Mutating a minibinder against a bacterial methyltransferase

The surface this binder covers is an exposed beta strand, flanked by helices and loops, on a bacterial class I SAM-dependent methyltransferase. It offers backbone groups for hydrogen bonding and a mix of hydrophobic and charged side chains. All structures and binding effects described here are computed rather than measured.

The target sequence: MSIYDNVGSDFDSMRNHVGVKDILEQVNVLGNEIRVLDLGCGTGHPIAKAISPVVNQYRGIDNSQPMLDAYMKNVQDADCVLMEMSELELISGQWDFIFSWGAICHLPIEQQKKTMSVVSSLLKPGGRFLFTSGKDADECTGKVGQYTVYHYSMGRRAYVEFLNENEMALIDARFSEGDFYVYTFRKGME

The starting binder, 94 residues long: MSDSNIEIELKRSKDGKELEVEVTNKKGKGKKEKLAERFKQVTKRVFKVIDNFLPGRRKRAIHFSKSGNTRVMNLKVLEPISDEMVEEVRKVIR

Modelled complex:
């Protein structure tokens, strides 16, 4: 039983917006006429529901049919793909902004690396990649609501080194709402 | 079908690697619940065909979208989709 179940609707409202501000900051930097890819979009709440109306294209990816059933209900003009994130090469096009909030860190490190290299190929020059993971190298458990899940983090230095090898440079890495540690990278202008 | 305002269309891509089911409320005034429920029924039936012909979840992407009075399910794979599979999908979506 999550401690959040006991505090009522005001706390739920605050929790229901986690990540929205972080993603909106990127939209503000990149502009509204952008194509956004959400890796591990879940039910689309809160991020896809809030962001999809203010961008040119928003596509969610998740490997859970029940999650995407909810996504289709929650998101106006929904656009989502049922697939494994580790097979991201099945996605075509050029994207301005790709992000993974509370999702890519659940992949084993080798699958994270595979996915991130494909992210680089999908980003337009100057496009951005944002993801949450651990600050330090670790394999640990965390909570998503009431459920325990595993985390895999290479740590900040290793993520920077790996993503530099994939034509992406660190813009920012910091803690944000809900103890999420947020990395933001930018694809080279070439 | 008992809901004559609902139209279902099946398309295969030129290269044979995409199969698309489009469900539309032709009058545009039908309840969203009815379109959504019919789409869910259709996708469930199509999933059974996909699982039979393409077992497992790897090497496929199933795209869902909605806009206005239309909902779309699109299967994308790496190898051309067989005529047998297309015909089975056609049977279950009617």
């Amino acid at each position: 039983m999550s401690i959040y179940d006991n505090v009522g609707s005001d706390f739920d409202s605050m929790r229901n917006h986690v990540g929205v501000k972080d993603i909106l900051e990127q939209v503000n930097v990149l502009g509204n006429e952008i194509r956004v890819l959400d890796l591990g979009c879940g039910t689309g709440h809160p991020i896809a529901k809030a962001i999809s109306p203010v961008v040119n294209q928003y596509r969610g990816i998740d490997n859970s049919q029940p999650m995407l059933d909810a996504y289709m209900k929650n998101v106006q003009d929904a656009d989502c793909v049922l697939m494994e994130m580790s097979e991201l090469e099945l996605i075509s096009g050029q994207w301005d902004f790709i992000f993974s909030w509370g999702a890519i860190c659940h992949l084993p490190i080798e699958q994270q690396k595979k996915t991130m290299s494909v992210v680089s190929s999908l980003l337009k020059p100057g496009g951005r990649f944002l993801f949450t993971s651990g600050k330090d190298a670790d394999e640990c458990t965390g909570k998503v609501g009431q459920y325990t899940v595993y985390h895999y983090s290479m740590g900040r230095r290793a993520y920077v080194e790996f993503l530099n090898e994939n034509e992406m440079a660190l813009i920012d890495a910091r803690f944000s709402e809900g103890d999420f540690y947020v990395y933001t990278f930018r694809k080279g202008m070439e | 079908m008992s809901d004559s305002n609902i139209e279902i269309e099946l398309k295969r891509s030129k290269d044979g690697k995409e199969l698309e089911v489009e469900v539309t409320n032709k009058k545009g005034k039908g309840k969203k619940e009815k379109l959504a429920e019919r789409f869910k029924q259709v996708t469930k039936r199509v999933f059974k065909v996909i699982d039979n012909f393409l077992p497992g979840r790897r090497k496929r992407a199933i795209h869902f979208s909605k806009s206005g009075n239309t909902r779309v399910m699109n299967l994308k794979v790496l190898e051309p989709i067989s005529d047998e599979m297309v015909e089975e999908v056609r049977k279950v979506i009617r």

The binder's third strand lies along the target's, with Ile62, Phe64 and Lys66 forming backbone hydrogen bonds to target Leu82, Cys80 and Ala78, respectively. From the binder's first helix, Phe47 rests against target Gln65 and Leu82. Every mutation is in the binder, and each mutant is built from and compared with the baseline, the best design so far.

1. Q: What happens on changing arginine 57 to lysine and leucine 78 to isoleucine, both in loops? A: Predicted binding is about the same, and the starting design remains the baseline. Neither side chain at 57 has a lasting contact with the target. Leu78 lies against target Leu90 and Ile78 does not, which suggests that this hydrophobic contact is dispensable.

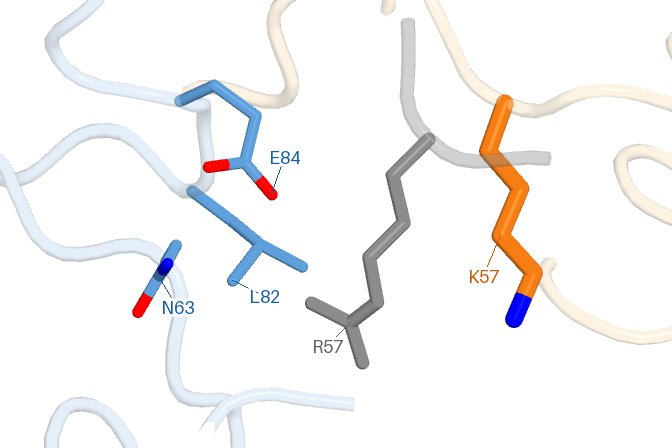
Arginine 57 to lysine with target Asn63, Leu82 and Glu84; close-ups show the old side chain in gray, the new in orange and target residues in blue. In every panel, a dashed line is a polar contact in that particular model; the text follows the consensus of the predictions, so the two can differ.

2. Q: How about serine 67 to leucine in the third strand, with arginine 71 to histidine in the fourth? A: This mutant is predicted to bind worse and is dropped. Ser67 grazes target Asp77 and Arg71 grazes target Met72, while neither replacement keeps a regular contact. Such faint interactions do little to explain the loss.

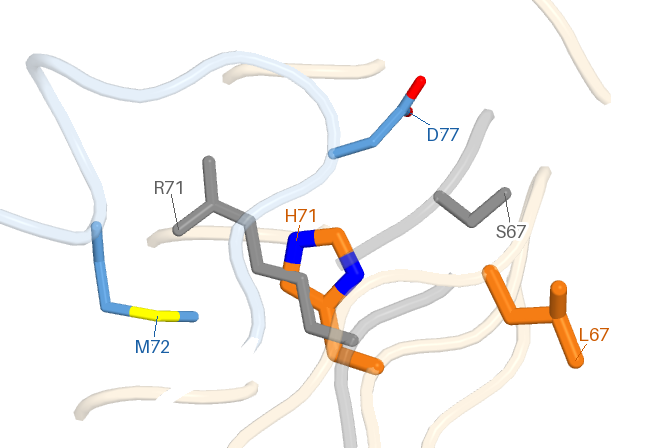
Serine 67 to leucine and arginine 71 to histidine, with target Met72 and Asp77.

3. Q: What follows from histidine 63 to isoleucine and serine 65 to lysine, both in the third strand? A: The pair gives a predicted gain and becomes the baseline. Ile63 gives up the histidine's hydrogen bond and packing with target Asp79, but still meets target Val81, a natural partner for a branched hydrocarbon. Lys65 lies against Asp79, which the serine only brushed. Its positive charge may suit that acid, although the like-charged target Arg59 is also close. Neither mutation can be credited alone.

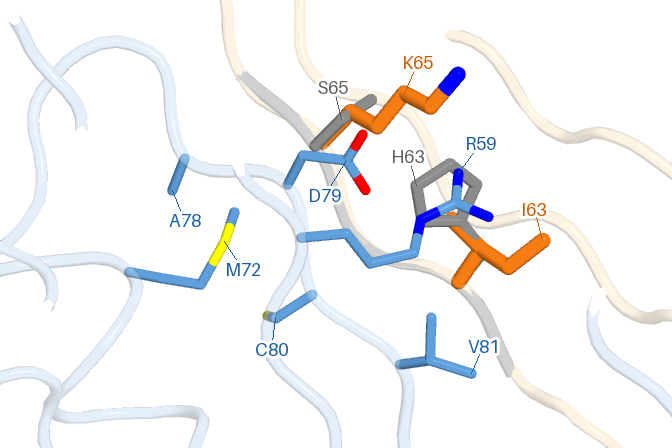
Histidine 63 to isoleucine and serine 65 to lysine, with target Arg59, Asp79 and Val81.

4. Q: Suppose we change phenylalanine 39 to isoleucine in the first helix, and lysine 65 to methionine? A: The predicted loss is large, so the baseline stands. In the baseline, Phe39 skims target Met72 and Lys65 rests on target Asp79. The mutant cannot be placed reliably on the target, so its contacts offer no explanation. A smaller side chain at 39 might unsettle the binder's fold, or the charge at 65 might matter here.

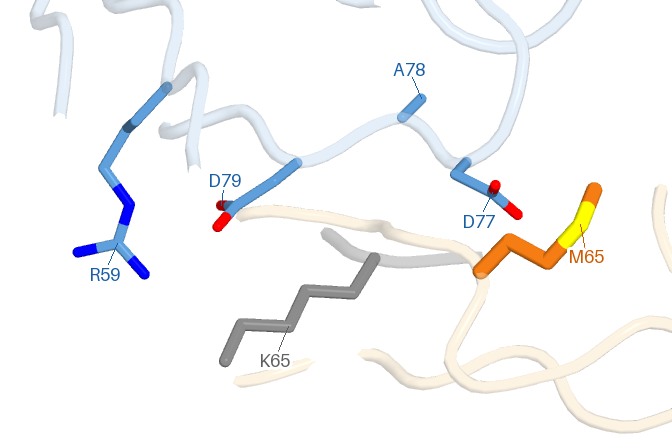
Lysine 65 to methionine, superimposed on the baseline's pose, with target Arg59 and Asp79.

5. Q: What is the effect of arginine 57 to glycine, with phenylalanine 64 to leucine in the third strand? A: The predicted effect is neutral, and neither is kept. Position 57 stays clear of the target. Leu64 loses the ring's contact with target Gln65 but keeps the packing on target Met72 and Cys80 and the backbone bond to Cys80. An aliphatic side chain apparently serves these sulfur-containing neighbors adequately.

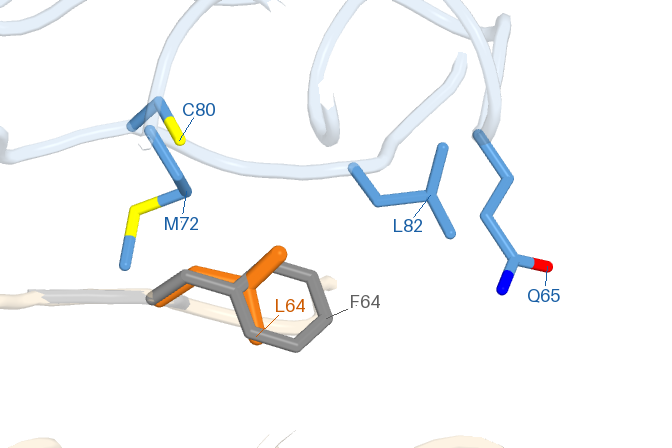
Phenylalanine 64 to leucine, with target Gln65, Met72 and Cys80.

6. Q: And phenylalanine 64 to leucine with lysine 76 to leucine, in the fourth strand? A: This mutant scores level with the baseline and is set aside. Leu64 behaves as before. Lys76 donates a hydrogen bond to the backbone of target Leu90, whereas leucine has no side-chain donor and only brushes that residue. The bond seems to contribute little, perhaps because water can replace it.

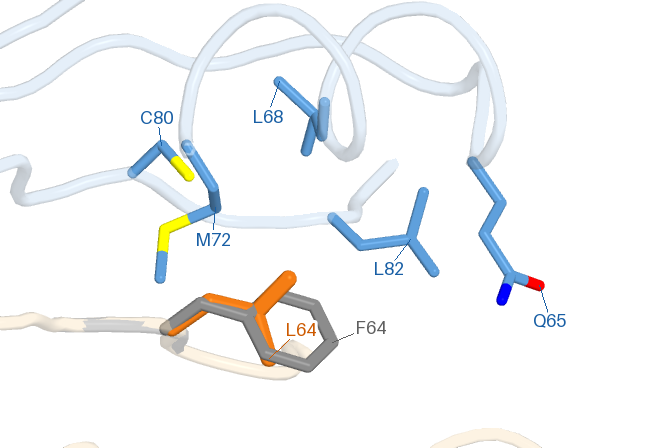
Phenylalanine 64 to leucine, with target Leu68, Met72, Cys80 and Leu82.

7. Q: Where do arginine 57 to glutamine and phenylalanine 64 to tyrosine take us? A: Predicted binding holds steady, and so does the baseline. Gln57 reaches target Asn63 and hydrogen-bonds to its backbone. Tyr64 keeps the phenylalanine's contacts and adds a hydrogen bond to target Gln65. Meanwhile, binder Phe47 loses its packing on Gln65 and Leu82, which may offset the new bonds.

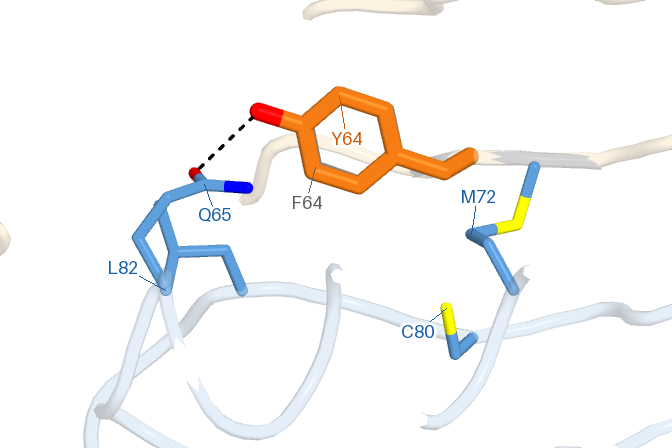
Phenylalanine 64 to tyrosine, with target Gln65, Met72 and Cys80.

8. Q: What if two strand neighbors shrink, isoleucine 63 to alanine and phenylalanine 64 to leucine? A: There is no clear predicted change, and the mutant is not adopted. Ala63 is too short to do more than graze target Val81, Cys80 and Arg59. Leu64 no longer packs against target Gln65 or Cys80, but retains Met72 and the backbone bond to Cys80. Strand pairing may be what makes the thinner packing tolerable.

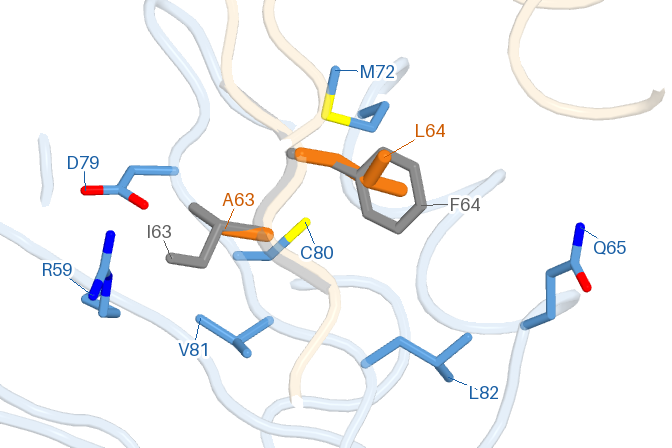
Isoleucine 63 to alanine and phenylalanine 64 to leucine, with target Met72, Cys80 and Val81.

9. Q: How does the binder respond to phenylalanine 64 to methionine and lysine 65 to tryptophan? A: It is predicted to bind far worse, and both are discarded. Met64 keeps its packing and backbone bond with target Cys80 but loses target Gln65 and Met72. Trp65 still lies on target Asp79, now as a bulky, uncharged ring. Leucine and tyrosine at 64 both kept Met72, so that contact may matter, though the tryptophan could equally be responsible.

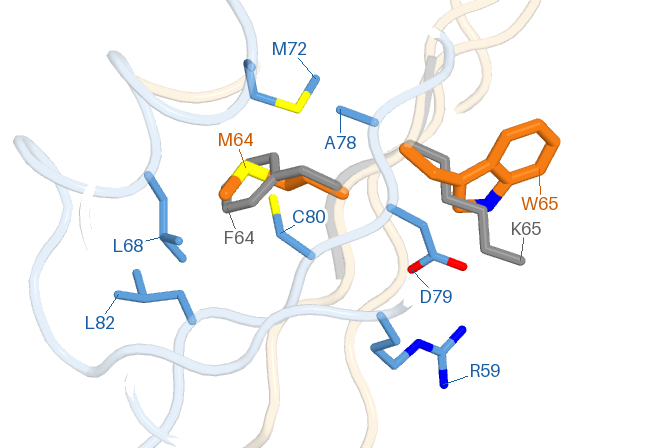
Phenylalanine 64 to methionine and lysine 65 to tryptophan, with target Met72, Asp79 and Cys80.

10. Q: What comes of pairing phenylalanine 64 to tyrosine with serine 67 to leucine? A: The computed result is a tie, leaving the baseline in place. Tyr64 again hydrogen-bonds to target Gln65, and binder Phe47 again loses contact with that residue. Leu67 gives up the serine's light touch on target Asp77. Its tolerance here hints that His71 caused the loss in mutant 2, although the backgrounds differ.

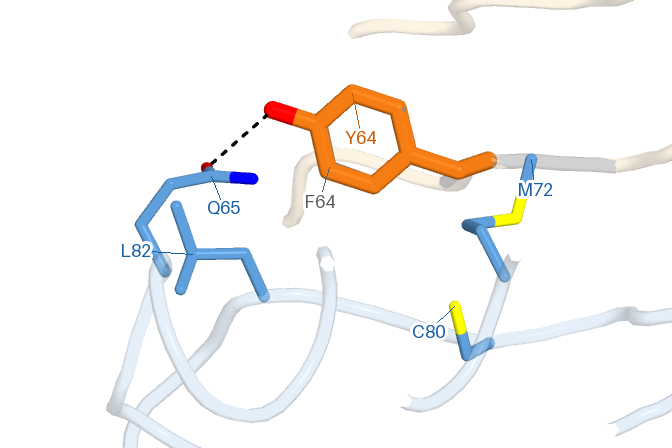
Phenylalanine 64 to tyrosine, with target Gln65, Met72, Cys80 and Leu82.

11. Q: Consider lysine 59 to valine, in a loop, with phenylalanine 64 to aspartate: what results? A: The combination is computed to be strongly unfavorable and is dropped. Lys59's packing on target Glu87 and salt bridge to target Glu89 disappear, as does its proximity to the like-charged target Lys114. The binder docks differently, with Val59 forming backbone bonds to target Ala78 and Cys80, and Asp64 making no lasting contact. A carboxylate is probably a poor fit for the hydrophobic site Phe64 occupied, though the valine may share responsibility.

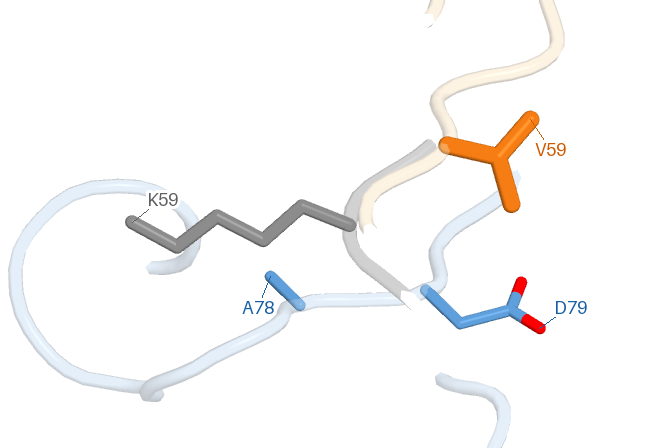
Lysine 59 to valine, with the baseline binder superimposed on the mutant's pose, and target Ala78 and Asp79.

12. Q: What about alanine 61 to isoleucine and lysine 66 to glutamate, both in the third strand? A: The mutant scores far below the baseline and is not kept. Lys66 hydrogen-bonds to the backbone of target Met72 and Val75 and lies along the adjoining loop; Glu66 retains only the backbone bond to target Ala78. Ile61 adds target Val81 to the alanine's partners, Met83 and Leu90. Binder Arg71 gains contact with Met72, but binder Lys76 and Leu78 lose their hold on Leu90, suggesting that bulk at 61 pushes them away.

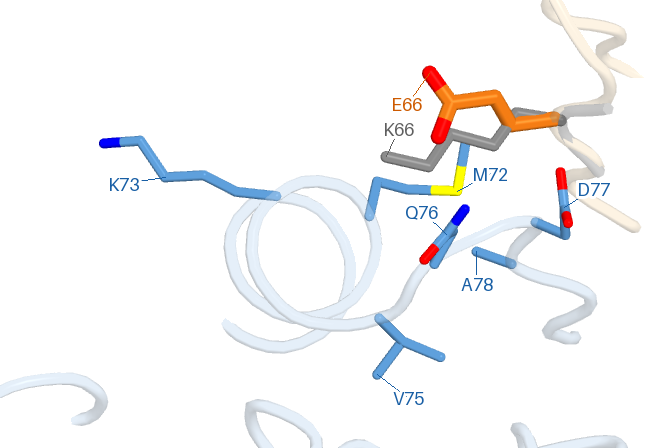
Lysine 66 to glutamate, with target Met72, Val75 and Ala78.

13. Q: Now take lysine 66 to glutamate with arginine 60 to serine, in a loop: how does that compare? A: The predicted effect is negligible, and the baseline stays. Ser60, like the arginine, only skims the target around Met83 and Glu87. Glu66 lacks the lysine's side-chain hydrogen bonds but keeps the backbone bond to target Ala78 and packs against target Met72 and Asp77. Binder Phe64 loses target Gln65. Since glutamate can be tolerated, Ile61 becomes the likelier cause of the previous loss.

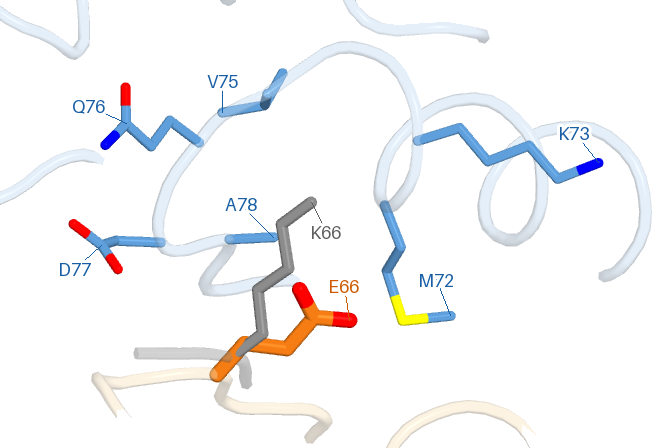
Lysine 66 to glutamate, with target Met72, Asp77 and Ala78.

14. Q: What do isoleucine 63 to lysine and lysine 66 to serine do together? A: They bring a large predicted loss, and neither goes forward. Lys63 keeps contact with target Val81 but puts a positive charge near target Arg59. Ser66 hydrogen-bonds to the backbone of target Ala78, yet loses the lysine's bonds to Met72 and Val75 and its packing along the loop. Repulsion, lost packing or both could account for the result.

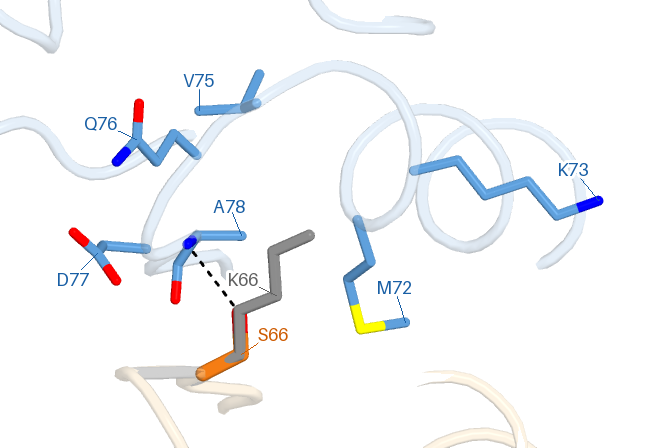
Lysine 66 to serine, with target Met72, Val75 and Ala78.

15. Q: How do arginine 60 to valine and isoleucine 63 to glutamine fare? A: The predicted effect is positive, and this mutant becomes the baseline. Val60 brushes the same target residues as the arginine. Gln63 keeps the packing on target Val81 and restores a hydrogen bond to target Asp79, plausibly a good use of a neutral amide between an acid and a base. Binder Lys65 is no longer close to target Arg59, while Phe64 loses target Gln65. The contacts point toward glutamine, but valine's share is untested.

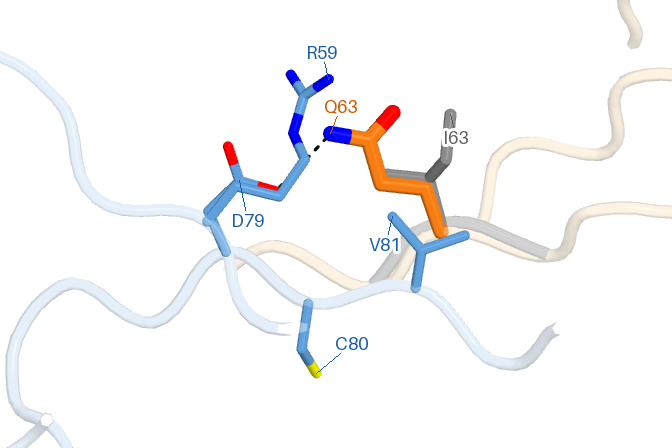
Isoleucine 63 to glutamine, with target Arg59, Asp79 and Val81.

16. Q: What happens with threonine 43 to asparagine in the first helix and arginine 58 to lysine in a loop? A: Predicted binding is essentially unchanged, and neither is retained. Position 43 has no regular target contact either way, and Lys58 preserves the arginine's charge and faint touch on target Glu87. Binder Phe47 loses target Leu82 without evident cost.

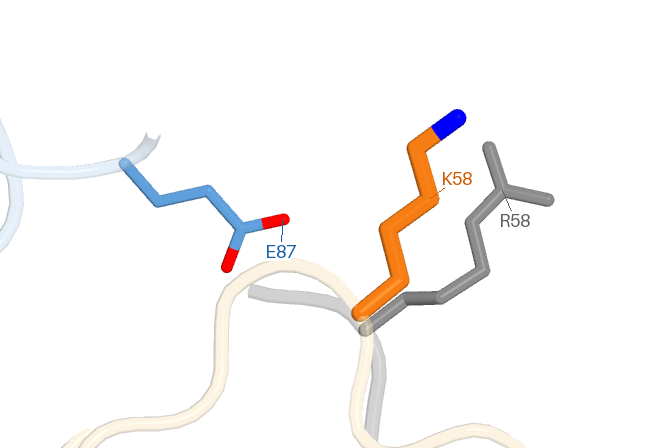
Arginine 58 to lysine, with target Glu87.

17. Q: And if we change alanine 61 to glutamate and leucine 78 to lysine? A: The mutant is predicted to bind much worse, so the baseline remains. Glu61 meets target Val81 and Met83 but loses Leu90, which Lys78 now only grazes. Binder Lys76 and Lys59 lose their hydrogen bonds to target Leu90 and Glu87, although Phe64 regains target Gln65. The packing of Leu78 seemed dispensable in mutant 1, so a larger, charged residue at 61 among hydrophobic neighbors is the stronger suspect.

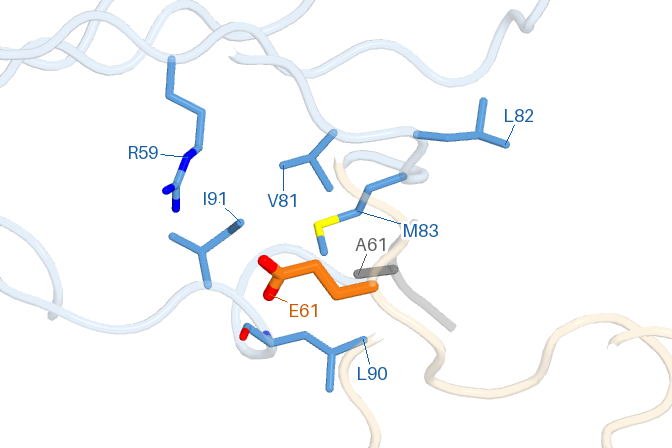
Alanine 61 to glutamate, with target Val81, Met83 and Leu90.

18. Q: What is the effect of lysine 59 to glycine and lysine 65 to isoleucine? A: The mutant scores alongside the baseline and is not adopted. Gly59 preserves the hydrogen bond to target Glu87, which uses the binder's backbone and needs no side chain. Ile65 only brushes target Asp79, where the lysine packed. A positive charge at 65 therefore seems unnecessary in this background, and its removal alone may not explain mutants 4 and 9.

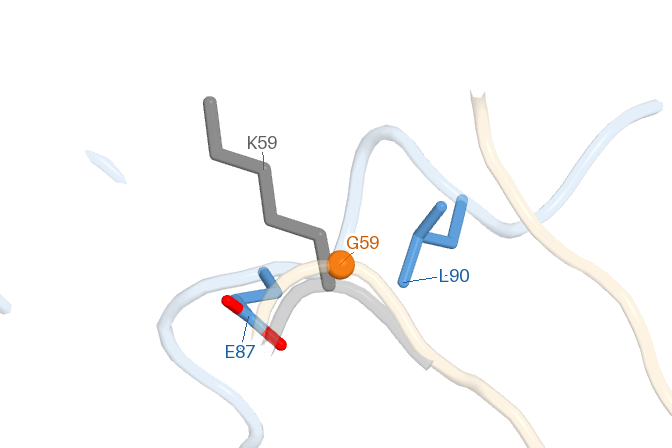
Lysine 59 to glycine, with target Glu87 and Leu90.

The best design overall is mutant 15, which carries arginine 60 to valine, histidine 63 to glutamine and serine 65 to lysine. It is predicted to bind better than the start, and its interface is modelled with confidence.

Its sequence: MSDSNIEIELKRSKDGKELEVEVTNKKGKGKKEKLAERFKQVTKRVFKVIDNFLPGRRKVAIQFKKSGNTRVMNLKVLEPISDEMVEEVRKVIR

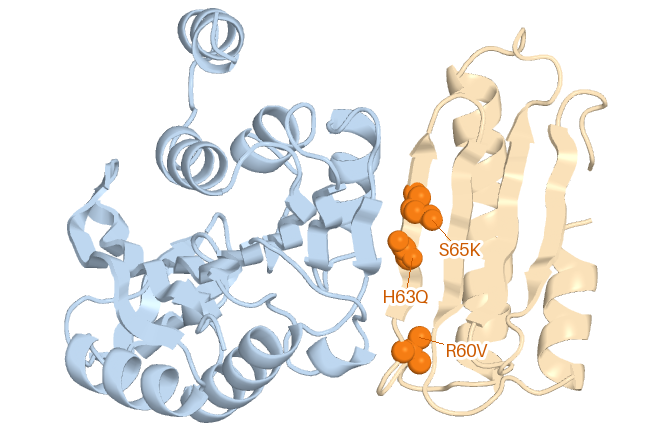
The whole final complex, with the target in pale blue, the binder in pale orange and side chains that differ from the start as orange spheres.

What, then, does this target want? The predictions favor a strand paired through binder positions 62, 64 and 66 with target Leu82, Cys80 and Ala78. Position 64 suits a hydrophobic side chain that reaches target Met72, such as phenylalanine, tyrosine or leucine. Small alanine appears best at 61, against target Met83 and Leu90, and neutral glutamine at 63, bonding to target Asp79 while covering Val81. Lysine is a reasonable choice at 65 and 66, although isoleucine and glutamate, respectively, can be tolerated. Binder Ile62 and Phe47 supply hydrophobic packing on target Leu82 but were never varied, while positions 57, 58 and 76 look permissive.

The predictions argue against bulk or charge at 61, lysine at 63 near target Arg59, aspartate or methionine at 64, methionine or tryptophan at 65, and serine at 66. Each of these warnings comes from paired mutations, so the responsibility of any single residue remains an inference.